# Residue changes in a minibinder against an FMN reductase-like domain

## The target and its site

The target is an NADPH-dependent FMN reductase-like domain-containing protein from Bacillota, and the sequence studied may be only one domain of it. Proteins of this family typically use NADPH to reduce flavin.

Target sequence: MSNERYFAIMASHRKNKNTDTALMKYIEKLEKEGAYVEKVNLLDYDIKICTSCYYCSRNFKKCVIKDDMNFFYEKFEEYDNFIFATPVFFNNLSTLGKIMVDRSQMVYAANTFFSKNFKNNKERGKAVIISTAGAPFYEDQFTGVESTLKLFFNNLNADVVNHIRISNTDSN

The binder is a minibinder of 67 residues.

Starting binder sequence: NRTIEIDLAALRALAAEAKSGDGSRRARRRRRRLARRAVTNMTEDDLEFLEMLGFDVDSEMIRLLLN

Here is the predicted structure of the unmutated complex.
């Protein structure tokens, strides 16, 4: 039986399409196993781009930008386990996904430039990636997504334990 | 770290081929080819996910997909 709690991020610009549907079905699987899942859609949040100001390299757990990214910083501390669902664009995340990931520079800085960590969870968490691509499978189609998100989740003290790669979603 | 690859078009084609009921040698070879294209690195834990995606996973399909 699972008592695990997951924070799930849907990074598509469109609700109820391939990416969102795959995520919702995976969440149903986890909930049947006893997990709790909080799901959010990135398109519902106003997150500005990182400006490379490096304020977070000098100020522990602070970004100068006052926007909805603060909600995500709180969730990153609250949860140990994560799900990230994204459509594939050019072998990588959606624009919305990449904007949010870039703003996690604050999390990286907190772990890197201070004698402390962004979060103090005892055990590494788990992360699941769900990626959907319209085109048939080709080499490297999903590698940018995985490479990018492994770094992102490592900064949240989580290991990517599963990557579900769904290709050819435009057929039929 | 485990990676599961699903070709959605091949999986749909396999499901349609299974519904035909054709037991011929040619049909069986076609289903094996489709199964090899449809998924990679699938385990029994993943079958529940496929069923929730709307695919009817009978015992023959299980054998083909878990190979």
């Amino acid at each position: 039986m699972s008592n695990e709690r997951y924070f799930a991020i849907m990074a598509s610009h469109r609700k109820n399409k391939n990416t969102d549907t795959a995520l919702m079905k995976y969440i149903e699987k986890l909930e049947k196993e006893g997990a709790y899942v909080e799901k959010v859609n990135l398109l519902d949040y106003d997150i500005k781009i990182c400006t490379s100001c490096y304020y977070c390299s000098r100020n522990f757990k602070k970004c100068v930008i006052k926007d909805d990214m603060n909600f995500f910083y709180e969730k990153f501390e609250e949860y140990d386990n994560f799900i990230f669902a994204t459509p594939v664009f050019f072998n990588n995340l959606s624009t919305l996904g990449k904007i949010m990931v870039d703003r996690s520079q604050m999390v990286y800085a907190a772990n890197t430039f201070f004698s402390k960590n962004f979060k103090n969870n005892k055990e590494r968490g788990k992360a699941v990636i769900i990626s959907t691509a319209g085109a048939p499978f080709y080499e490297d189609q999903f590698t940018g997504v995985e490479s990018t998100l492994k770094l992102f989740f490592n900064n949240l003290n989580a290991d990517v334990v599963n990557h579900i790669r769904i290709s050819n979603t435009d057929s039929n | 770290n485990r990676t599961i690859e699903i070709d959605l078009a091949a999986l749909r084609a396999l499901a349609a081929e299974a519904k035909s009921g054709d037991g011929s040698r040619r049909a069986r070879r076609r289903r094996r080819r489709l199964a090899r294209r449809a998924v990679t690195n699938m385990t029994e834990d993943d079958l529940e996910f496929l069923e929730m995606l709307g695919f009817d996973v009978d015992s023959e399909m299980i054998r083909l997909l878990l190979n």

The site on the target combines two surfaces. One is helical and rich in charge, with Lys25, Lys29 and Lys32 lying among Glu28 and Glu33, and Ala22 and Tyr26 close by. The other is a strand running from Val160 to Ser167, followed by a polar loop that includes Asn168, Thr169, Ser171 and Asn172. The binder lays its first strand, residues 2 to 7, along the target strand. The start of its first helix meets the loop, and its third helix, around residues 45 to 53, faces the target's lysines.

Structures and changes in binding alike are judged by a computer model of the interface, not measured in the laboratory. Each mutant is compared with the baseline, the best design so far.

## Arg2Tyr + Asp45Glu + Phe49Leu + Met52Gln

The first mutant combines four changes. In the baseline, Arg2 pairs through its backbone with Val161 and His163 of the target. Asp45 only grazes Lys29, Phe49 packs against Lys25, Tyr26 and Ile164, and Met52 lies over Lys25, Glu28, Lys29 and Lys32.

This mutant is predicted to bind more weakly than the baseline, which is retained. The model does not place it reliably, so its new contacts cannot be read. Less nonpolar surface on the third helix may contribute, but the four changes cannot be separated.

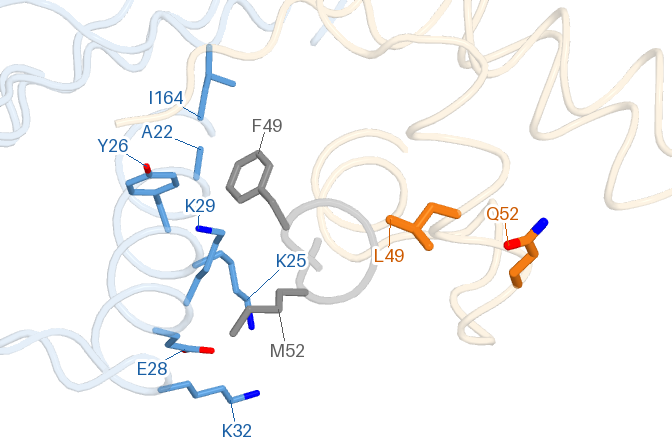
Phe49Leu and Met52Gln laid onto the earlier design's pose, with the old side chains gray, the new ones orange and target residues including Lys25, Tyr26, Lys29 and Ile164 blue. In every panel, a dashed line is a polar contact in that particular model; the text goes by what most predictions agree on, which may be fewer bonds.

## Asn1Phe

Asn1 sits in the loop before the first strand and hydrogen-bonds to the target's Glu146. Here an aromatic ring replaces its polar side chain.

Against the target, the mutant is predicted to perform on par with the baseline, which stays unchanged. Phe1 loses the hydrogen bond but packs against Glu146, Lys150, Val160, Val161 and Asn162. The broader contact probably offsets the lost polar one.

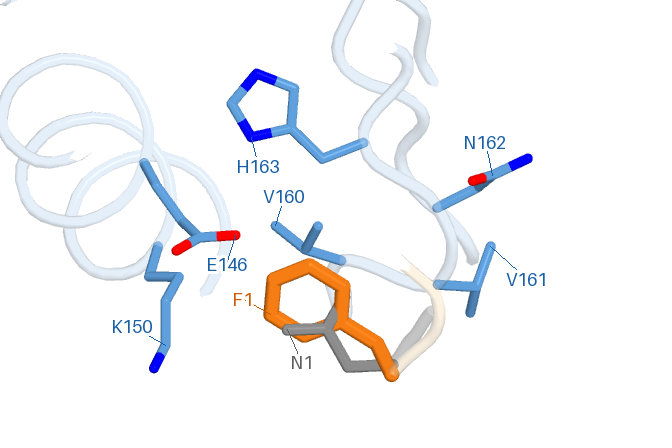
Asn1Phe beside target residues Glu146, Lys150, Val160, Val161 and Asn162.

## Arg12Asn

Arg12 lies on the first helix and makes only marginal contact with the target's Ser171. The change to Asn shortens the side chain and removes its charge.

The change is predicted to be neutral for binding, and the baseline is kept. Asn12 makes a similarly marginal contact with Asn172, while the binder's Leu8 now packs on that same target residue. With so little contact at position 12 before or after, a small effect is unsurprising.

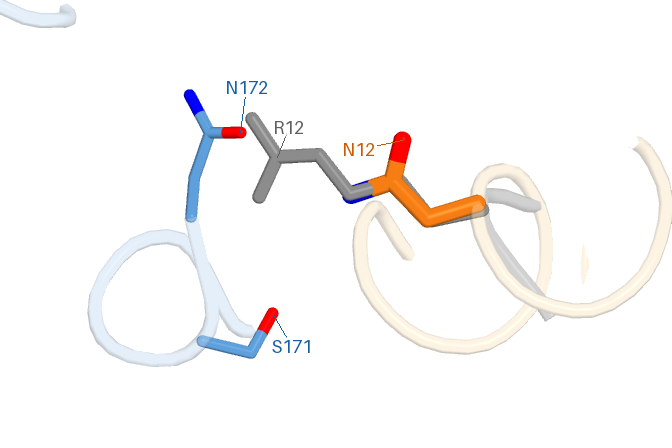
Arg12Asn near target residues Ser171 and Asn172.

## Arg2Asn + Arg12Lys + Phe49Met

This mutant changes the strand, the first helix and the third helix together. Arg2 supplies backbone pairing to Val161 and His163, Arg12 touches Ser171 only lightly, and Phe49 packs on Lys25, Tyr26 and Ile164.

The model expects this binder to bind more weakly than the baseline, which is not replaced. No trustworthy arrangement emerges, so the contacts do not explain the loss. Removing the aromatic ring at position 49 is one possible contributor among three.

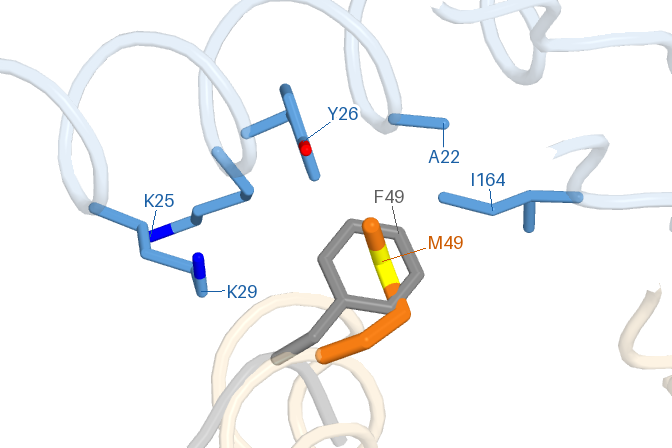
Phe49Met with target residues Ala22, Lys25, Tyr26, Lys29 and Ile164.

## Ile6Tyr + Leu8Glu + Glu48Asn

Ile6 pairs through its backbone with the target's Arg165 and Ser167 and packs on Ile166. Leu8, at the start of the first helix, has a backbone hydrogen bond with Ser167 and packs on Thr169. Glu48, on the third helix, sits near Glu33, a like charge.

Against the target, the triple mutant is predicted to perform worse than the baseline, which carries on. Its pose is too uncertain for a contact-by-contact account. A charged Glu8 in place of a nonpolar side chain may be unfavorable, though its share of the loss is unknown.

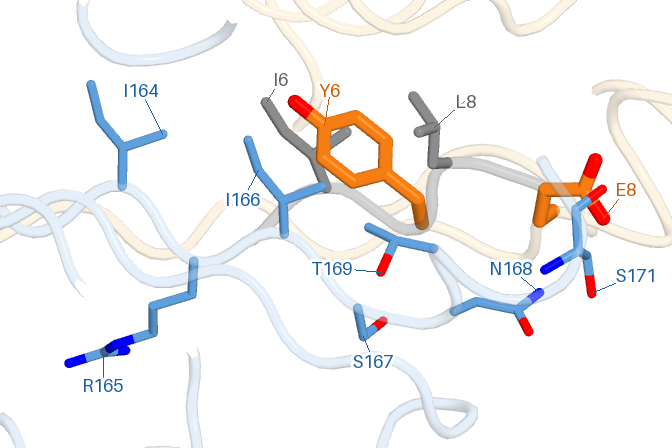
Ile6Tyr and Leu8Glu around target residues Arg165, Ile166, Ser167 and Thr169.

## Thr3Asp + Glu5Asn + Glu48His

Thr3 packs on the target's Arg165. Glu5 packs on Phe137 and Arg165 and forms a salt bridge with the latter, while Glu48 remains close to Glu33. The three changes add an acid at position 3 and remove one at each of positions 5 and 48.

The combination is predicted to be a loss for binding, so the baseline stands. The model gives no dependable pose. Asn5 cannot maintain a salt bridge with Arg165, which may matter, but the trial does not isolate that change.

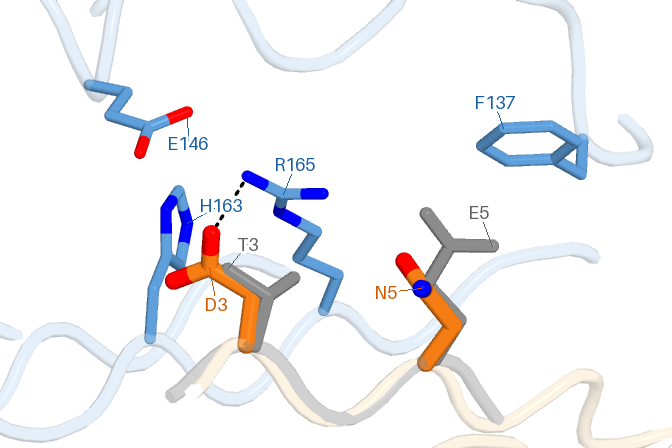
Thr3Asp and Glu5Asn near target residues Phe137, Glu146, His163 and Arg165.

## Asn1Tyr + Arg2Glu + Asp7Leu + Glu48Trp

Asn1 hydrogen-bonds to Glu146, and Arg2 pairs through its backbone with Val161 and His163. At the end of the strand, Asp7 hydrogen-bonds to and packs on the target's Asn168. Glu48 lies near Glu33.

This mutant is predicted to bind more weakly than the baseline, which remains in place. Its interface is not confidently resolved. Leu7 cannot replace the side-chain polarity that Asp7 offers to Asn168, a plausible but unisolated cost.

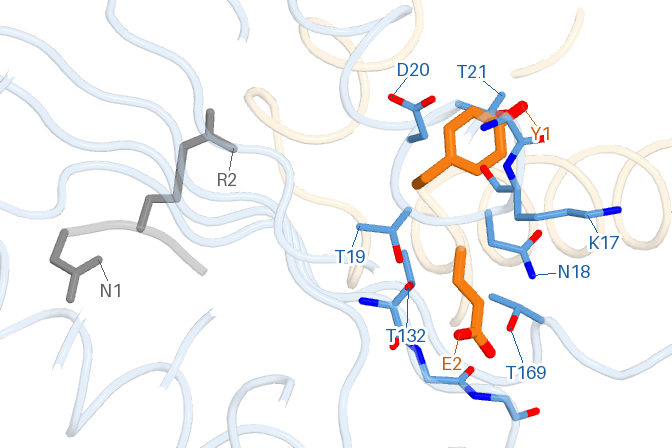
Asn1Tyr and Arg2Glu laid onto the earlier design's pose, with target residues including Asn18, Asp20, Thr21 and Thr169.

## Ile4Leu

Ile4 is in the middle of the first strand, where its backbone hydrogen-bonds with the target's His163 and Arg165. The change swaps one nonpolar side chain for another of the same size but different branching.

Against the target, the mutant is predicted to perform better than the baseline, and it becomes the new baseline. The backbone pairing is intact, and Leu4 also packs on Ile164. This added nonpolar contact is a likely reason for the gain.

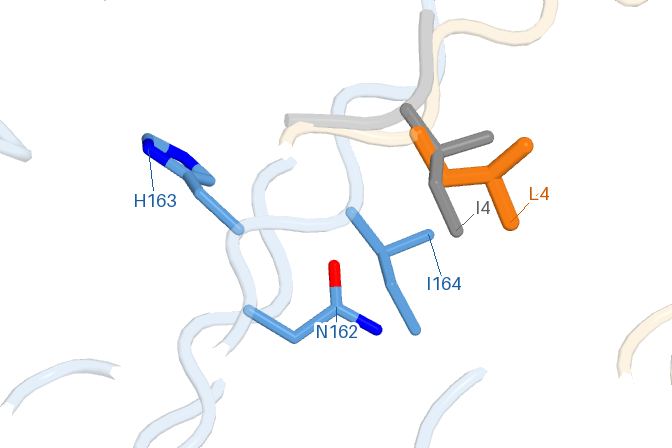
Ile4Leu beside target residues Asn162, His163 and Ile164.

## Arg2His + Thr3Ile + Thr40Arg

Two changes fall in the strand and one in a distant loop. Arg2 pairs through its backbone with Val161 and His163, Thr3 packs on Arg165, and Thr40 has no steady contact with the target.

The combination is predicted to be a large gain for binding and is carried forward as the baseline. His2 keeps the pairing and packs on Asn162, Ile3 still packs on Arg165, and Arg40 remains without steady contact. Elsewhere, Phe49 gains contact with Ile164, the backbone of Met52 hydrogen-bonds to Lys25, and Asn1 bonds to Glu146. Glu5 loses both its packing and its salt bridge with Arg165. The extra contact from His2 may help, but no single change can take the credit.

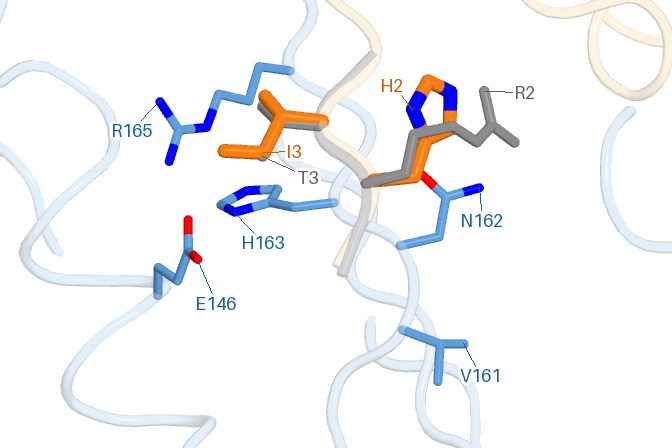
Arg2His and Thr3Ile along target residues Val161, Asn162, His163 and Arg165.

## Asn1Gln + Leu8Met + Arg32Ala + Met52Leu

Asn1 hydrogen-bonds to Glu146. Leu8 packs on Ile166 and Thr169 and has a backbone hydrogen bond with Ser167. Arg32, on the second helix, has no steady contact with the target. Met52 packs on Lys25, Glu28, Lys29 and Lys32, with a backbone hydrogen bond to Lys25.

This mutant is predicted to bind more strongly than the baseline, and replaces it. Gln1 hydrogen-bonds to both Glu146 and Lys150 and packs on Val160 and Val161. Met8 retains its predecessor's contacts, Ala32 makes none, and Leu52 packs on Lys25, Glu28 and Lys29. Arg12 gains hydrogen bonds to the backbone of Thr169 and Ser171, and Glu48 packs on Lys29. The longer side chain of Gln1 may explain its wider reach, but the gain belongs to the group.

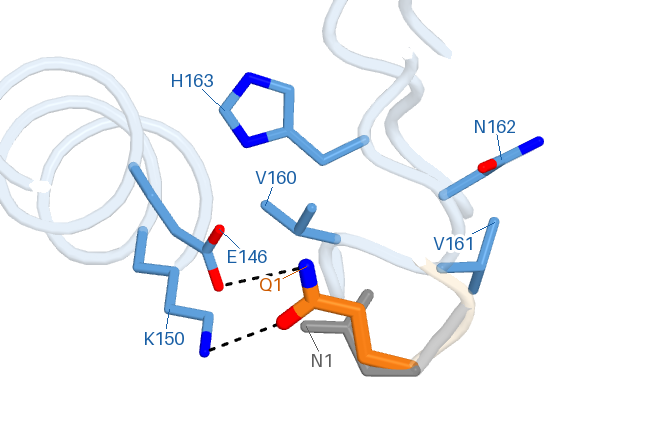
Asn1Gln among target residues Glu146, Lys150, Val160 and Val161.

## Phe49Val

In the baseline, Phe49 packs on Lys25, Tyr26, Lys29 and Ile164, joining the target's helical surface to its strand. Val offers a much smaller, non-aromatic side chain.

Against the target, the mutant is predicted to perform far worse than the baseline, which is kept. Val49 reaches only Tyr26 and Lys29. Arg12 loses hydrogen bonds to Asn18 and to the backbone of Thr169, although Glu5 regains its salt bridge with Arg165. The loss of a large aromatic surface is the likely cause.

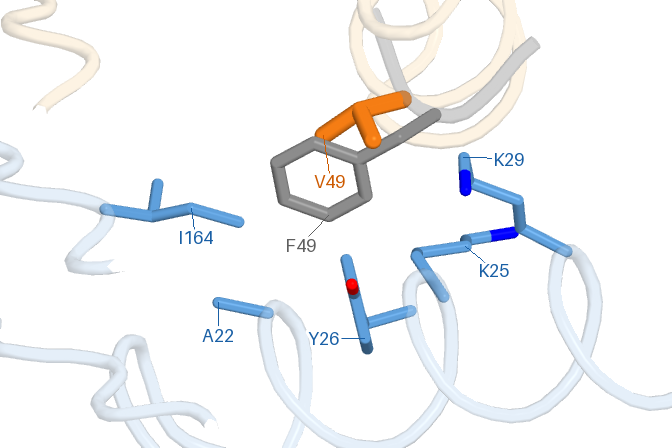
Phe49Val with target residues Lys25, Tyr26, Lys29 and Ile164.

## Glu48Asp

Glu48 now packs on Lys29 and Lys32 and forms a salt bridge with Lys32. Asp keeps the negative charge on a shorter side chain.

The change is predicted to be neutral for binding, and the baseline does not move. Asp48 loses those contacts and sits near Glu33, a like charge. The salt bridge therefore appears to contribute little overall.

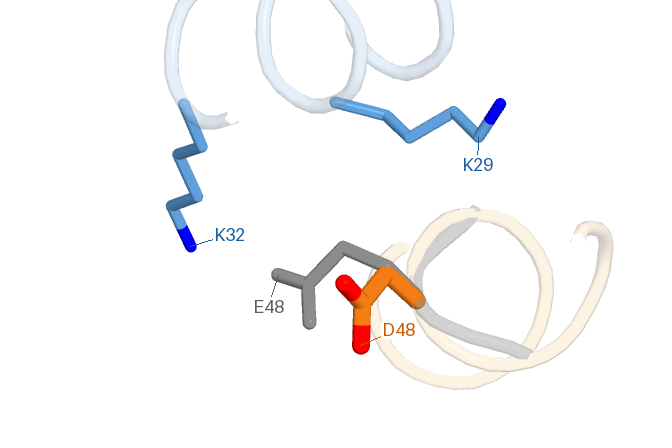
Glu48Asp near target residues Lys29 and Lys32.

## His2Leu + Ala9Leu + Leu52Trp

His2 pairs with Val161 and His163 and packs on Asn162. Ala9, on the first helix, packs on Asn168, while Leu52 covers Lys25, Glu28 and Lys29.

This mutant is predicted to bind far more weakly than the baseline, which remains the reference. Leu2 preserves the contacts of His2, and Leu9 adds Ser171 to its contact with Asn168. Trp52 shifts to Thr21, Ala22, Lys25 and Ile166, leaving Glu28 and Lys29. Asp45 also loses its salt bridge with Lys29. The bulk of Trp may disturb the helix's fit, but the three changes are not separated.

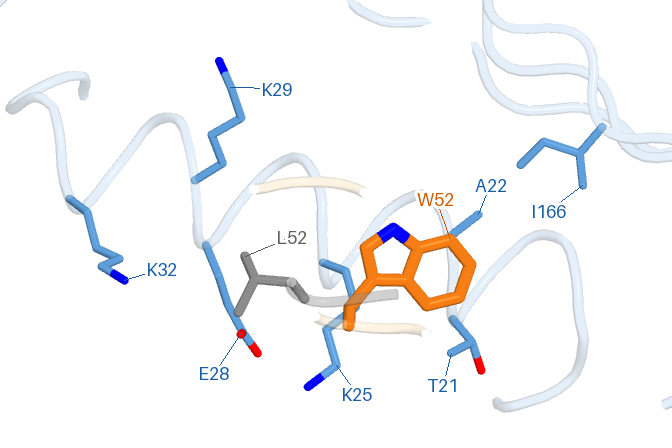
Leu52Trp with target residues Thr21, Ala22, Lys25, Glu28, Lys29 and Ile166.

## Leu4Ile + Asp45Gln + Glu48Arg + Leu53Trp

Leu4 pairs with His163 and Arg165 and packs on Ile164. Asp45 forms a salt bridge with Lys29 despite nearby Glu33, Glu48 forms one with Lys32, and Leu53 packs on Lys25.

Against the target, the mutant is predicted to perform far worse than the baseline, which survives. Ile4 keeps the listed contacts of Leu4. Gln45 merely brushes Lys29, Arg48 finds no steady partner, and Trp53 spreads over Thr21, Ala22 and Lys25. Arg12 again loses its bonds to Asn18 and the backbone of Thr169. Loss of the negative charge at position 45 may contribute, but the cause remains shared.

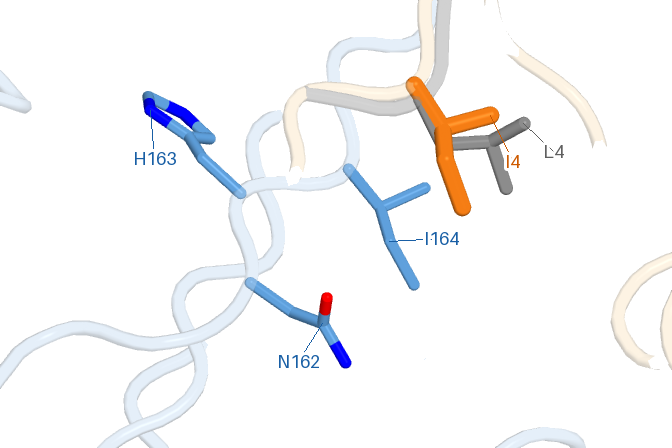
Leu4Ile beside target residues Asn162, His163 and Ile164.

## Phe49Met

This change tests Met alone at position 49, where Phe49 packs on Lys25, Tyr26, Lys29 and Ile164.

It is predicted to be a large loss for binding, and the baseline is unchanged. Met49 keeps Ile164 but loses the two lysines and Tyr26. The Arg12 bonds to Asn18 and the backbone of Thr169 disappear, while the Glu5 salt bridge with Arg165 returns. Met is nonpolar and fairly long, so the missing aromatic ring is the likely difference.

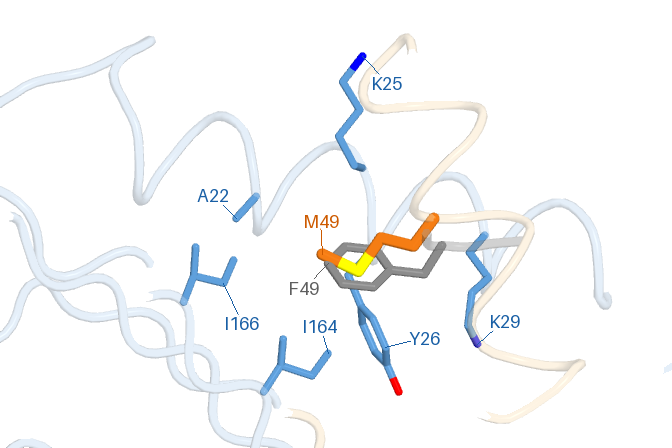
Phe49Met with target residues Lys25, Tyr26, Lys29 and Ile164.

## Glu48Lys

Glu48 packs on Lys29 and Lys32, with a salt bridge to Lys32. Lys reverses its charge.

The model expects this mutant to bind as strongly as the baseline, which is retained. Lys48 still packs on Lys29, and the backbone of Asp45 gains a hydrogen bond to Lys29. Like charges should be unfavorable here, so the remaining contacts may compensate.

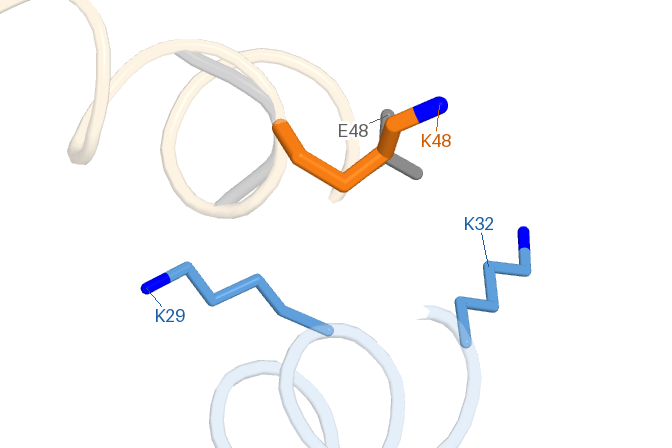
Glu48Lys near target residues Lys29 and Lys32.

## Asp45Gly + Glu48Ile + Leu52Met

All three changes lie on the third helix. Asp45 forms a salt bridge with Lys29, Glu48 forms one with Lys32, and Leu52 packs on Lys25, Glu28 and Lys29.

Against the target, the mutant is predicted to perform far worse than the baseline, which is not displaced. Gly45 scarcely meets Lys29, Ile48 packs on Glu28 and Lys29, and Met52 keeps Lys25 and Glu28 with a backbone hydrogen bond to Lys25. Phe49 loses Lys29, and Arg12 loses Asn18 and the backbone of Thr169. Gly cannot supply the charge of Asp45, a possible contributor within the group.

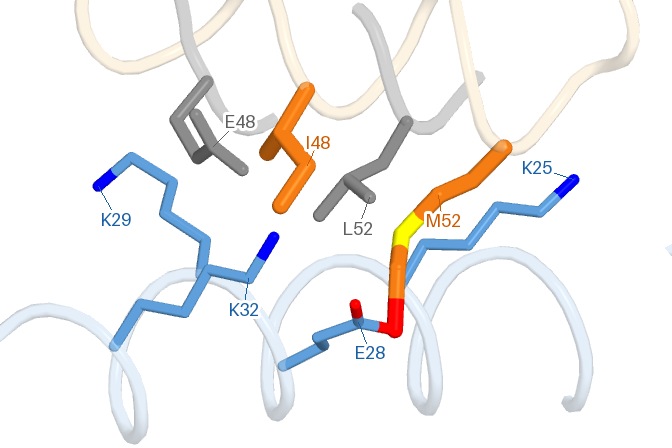
Leu52Met and Glu48Ile with target residues Lys25, Glu28, Lys29 and Lys32.

## The best design

The overall best is the Asn1Gln + Leu8Met + Arg32Ala + Met52Leu mutant, which also carries Ile4Leu and Arg2His + Thr3Ile + Thr40Arg. It is predicted to bind far more strongly than the starting design, with a confidently modelled interface.

Final binder sequence: QHILEIDMAALRALAAEAKSGDGSRRARRRRARLARRAVRNMTEDDLEFLELLGFDVDSEMIRLLLN

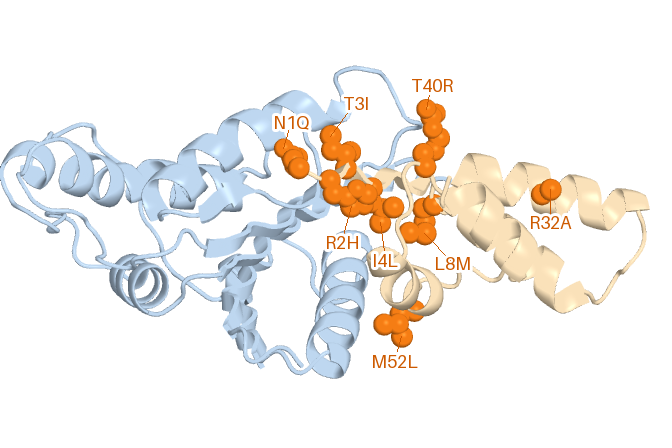
The whole final complex, with the target pale blue, the binder pale orange and the side chains that differ from the start shown as orange spheres.

## What this target wants from a binder

The predictions favor a large aromatic side chain at position 49, set against Lys25, Tyr26, Lys29 and Ile164. This is the clearest lesson: Val and Met each cause a large predicted loss on their own.

They also favor a first strand paired along Val161 to Ser167. Leu at position 4 improves on Ile when tested alone. His2 and Ile3 arrive in a strongly favorable group, so their separate value is unknown. At position 1, Gln reaches both Glu146 and Lys150, but its gain is also shared, and Phe does as well as Asn.

On the third helix, nonpolar Leu at positions 52 and 53 suits the surface around Lys25. The mutants with Trp at either position fare far worse, though always alongside other changes. An acid at position 45 can pair with Lys29, and the groups that remove it lose strength. Position 48 is tolerant: Glu, Asp and Lys are predicted to be equivalent, so a salt bridge there is not a priority.

Arg12 can bond to Asn18 and the loop backbone in the final design. Those bonds to Asn18 and Thr169 vanish in every far weaker mutant built on it, but this may be a consequence rather than a cause. The salt bridge between Glu5 and Arg165 is a poor guide, since it is absent from the best design and returns in several weaker ones. The predictions therefore advise against trading away the aromatic contact at position 49, or crowding the third helix, for the sake of an isolated charge pair.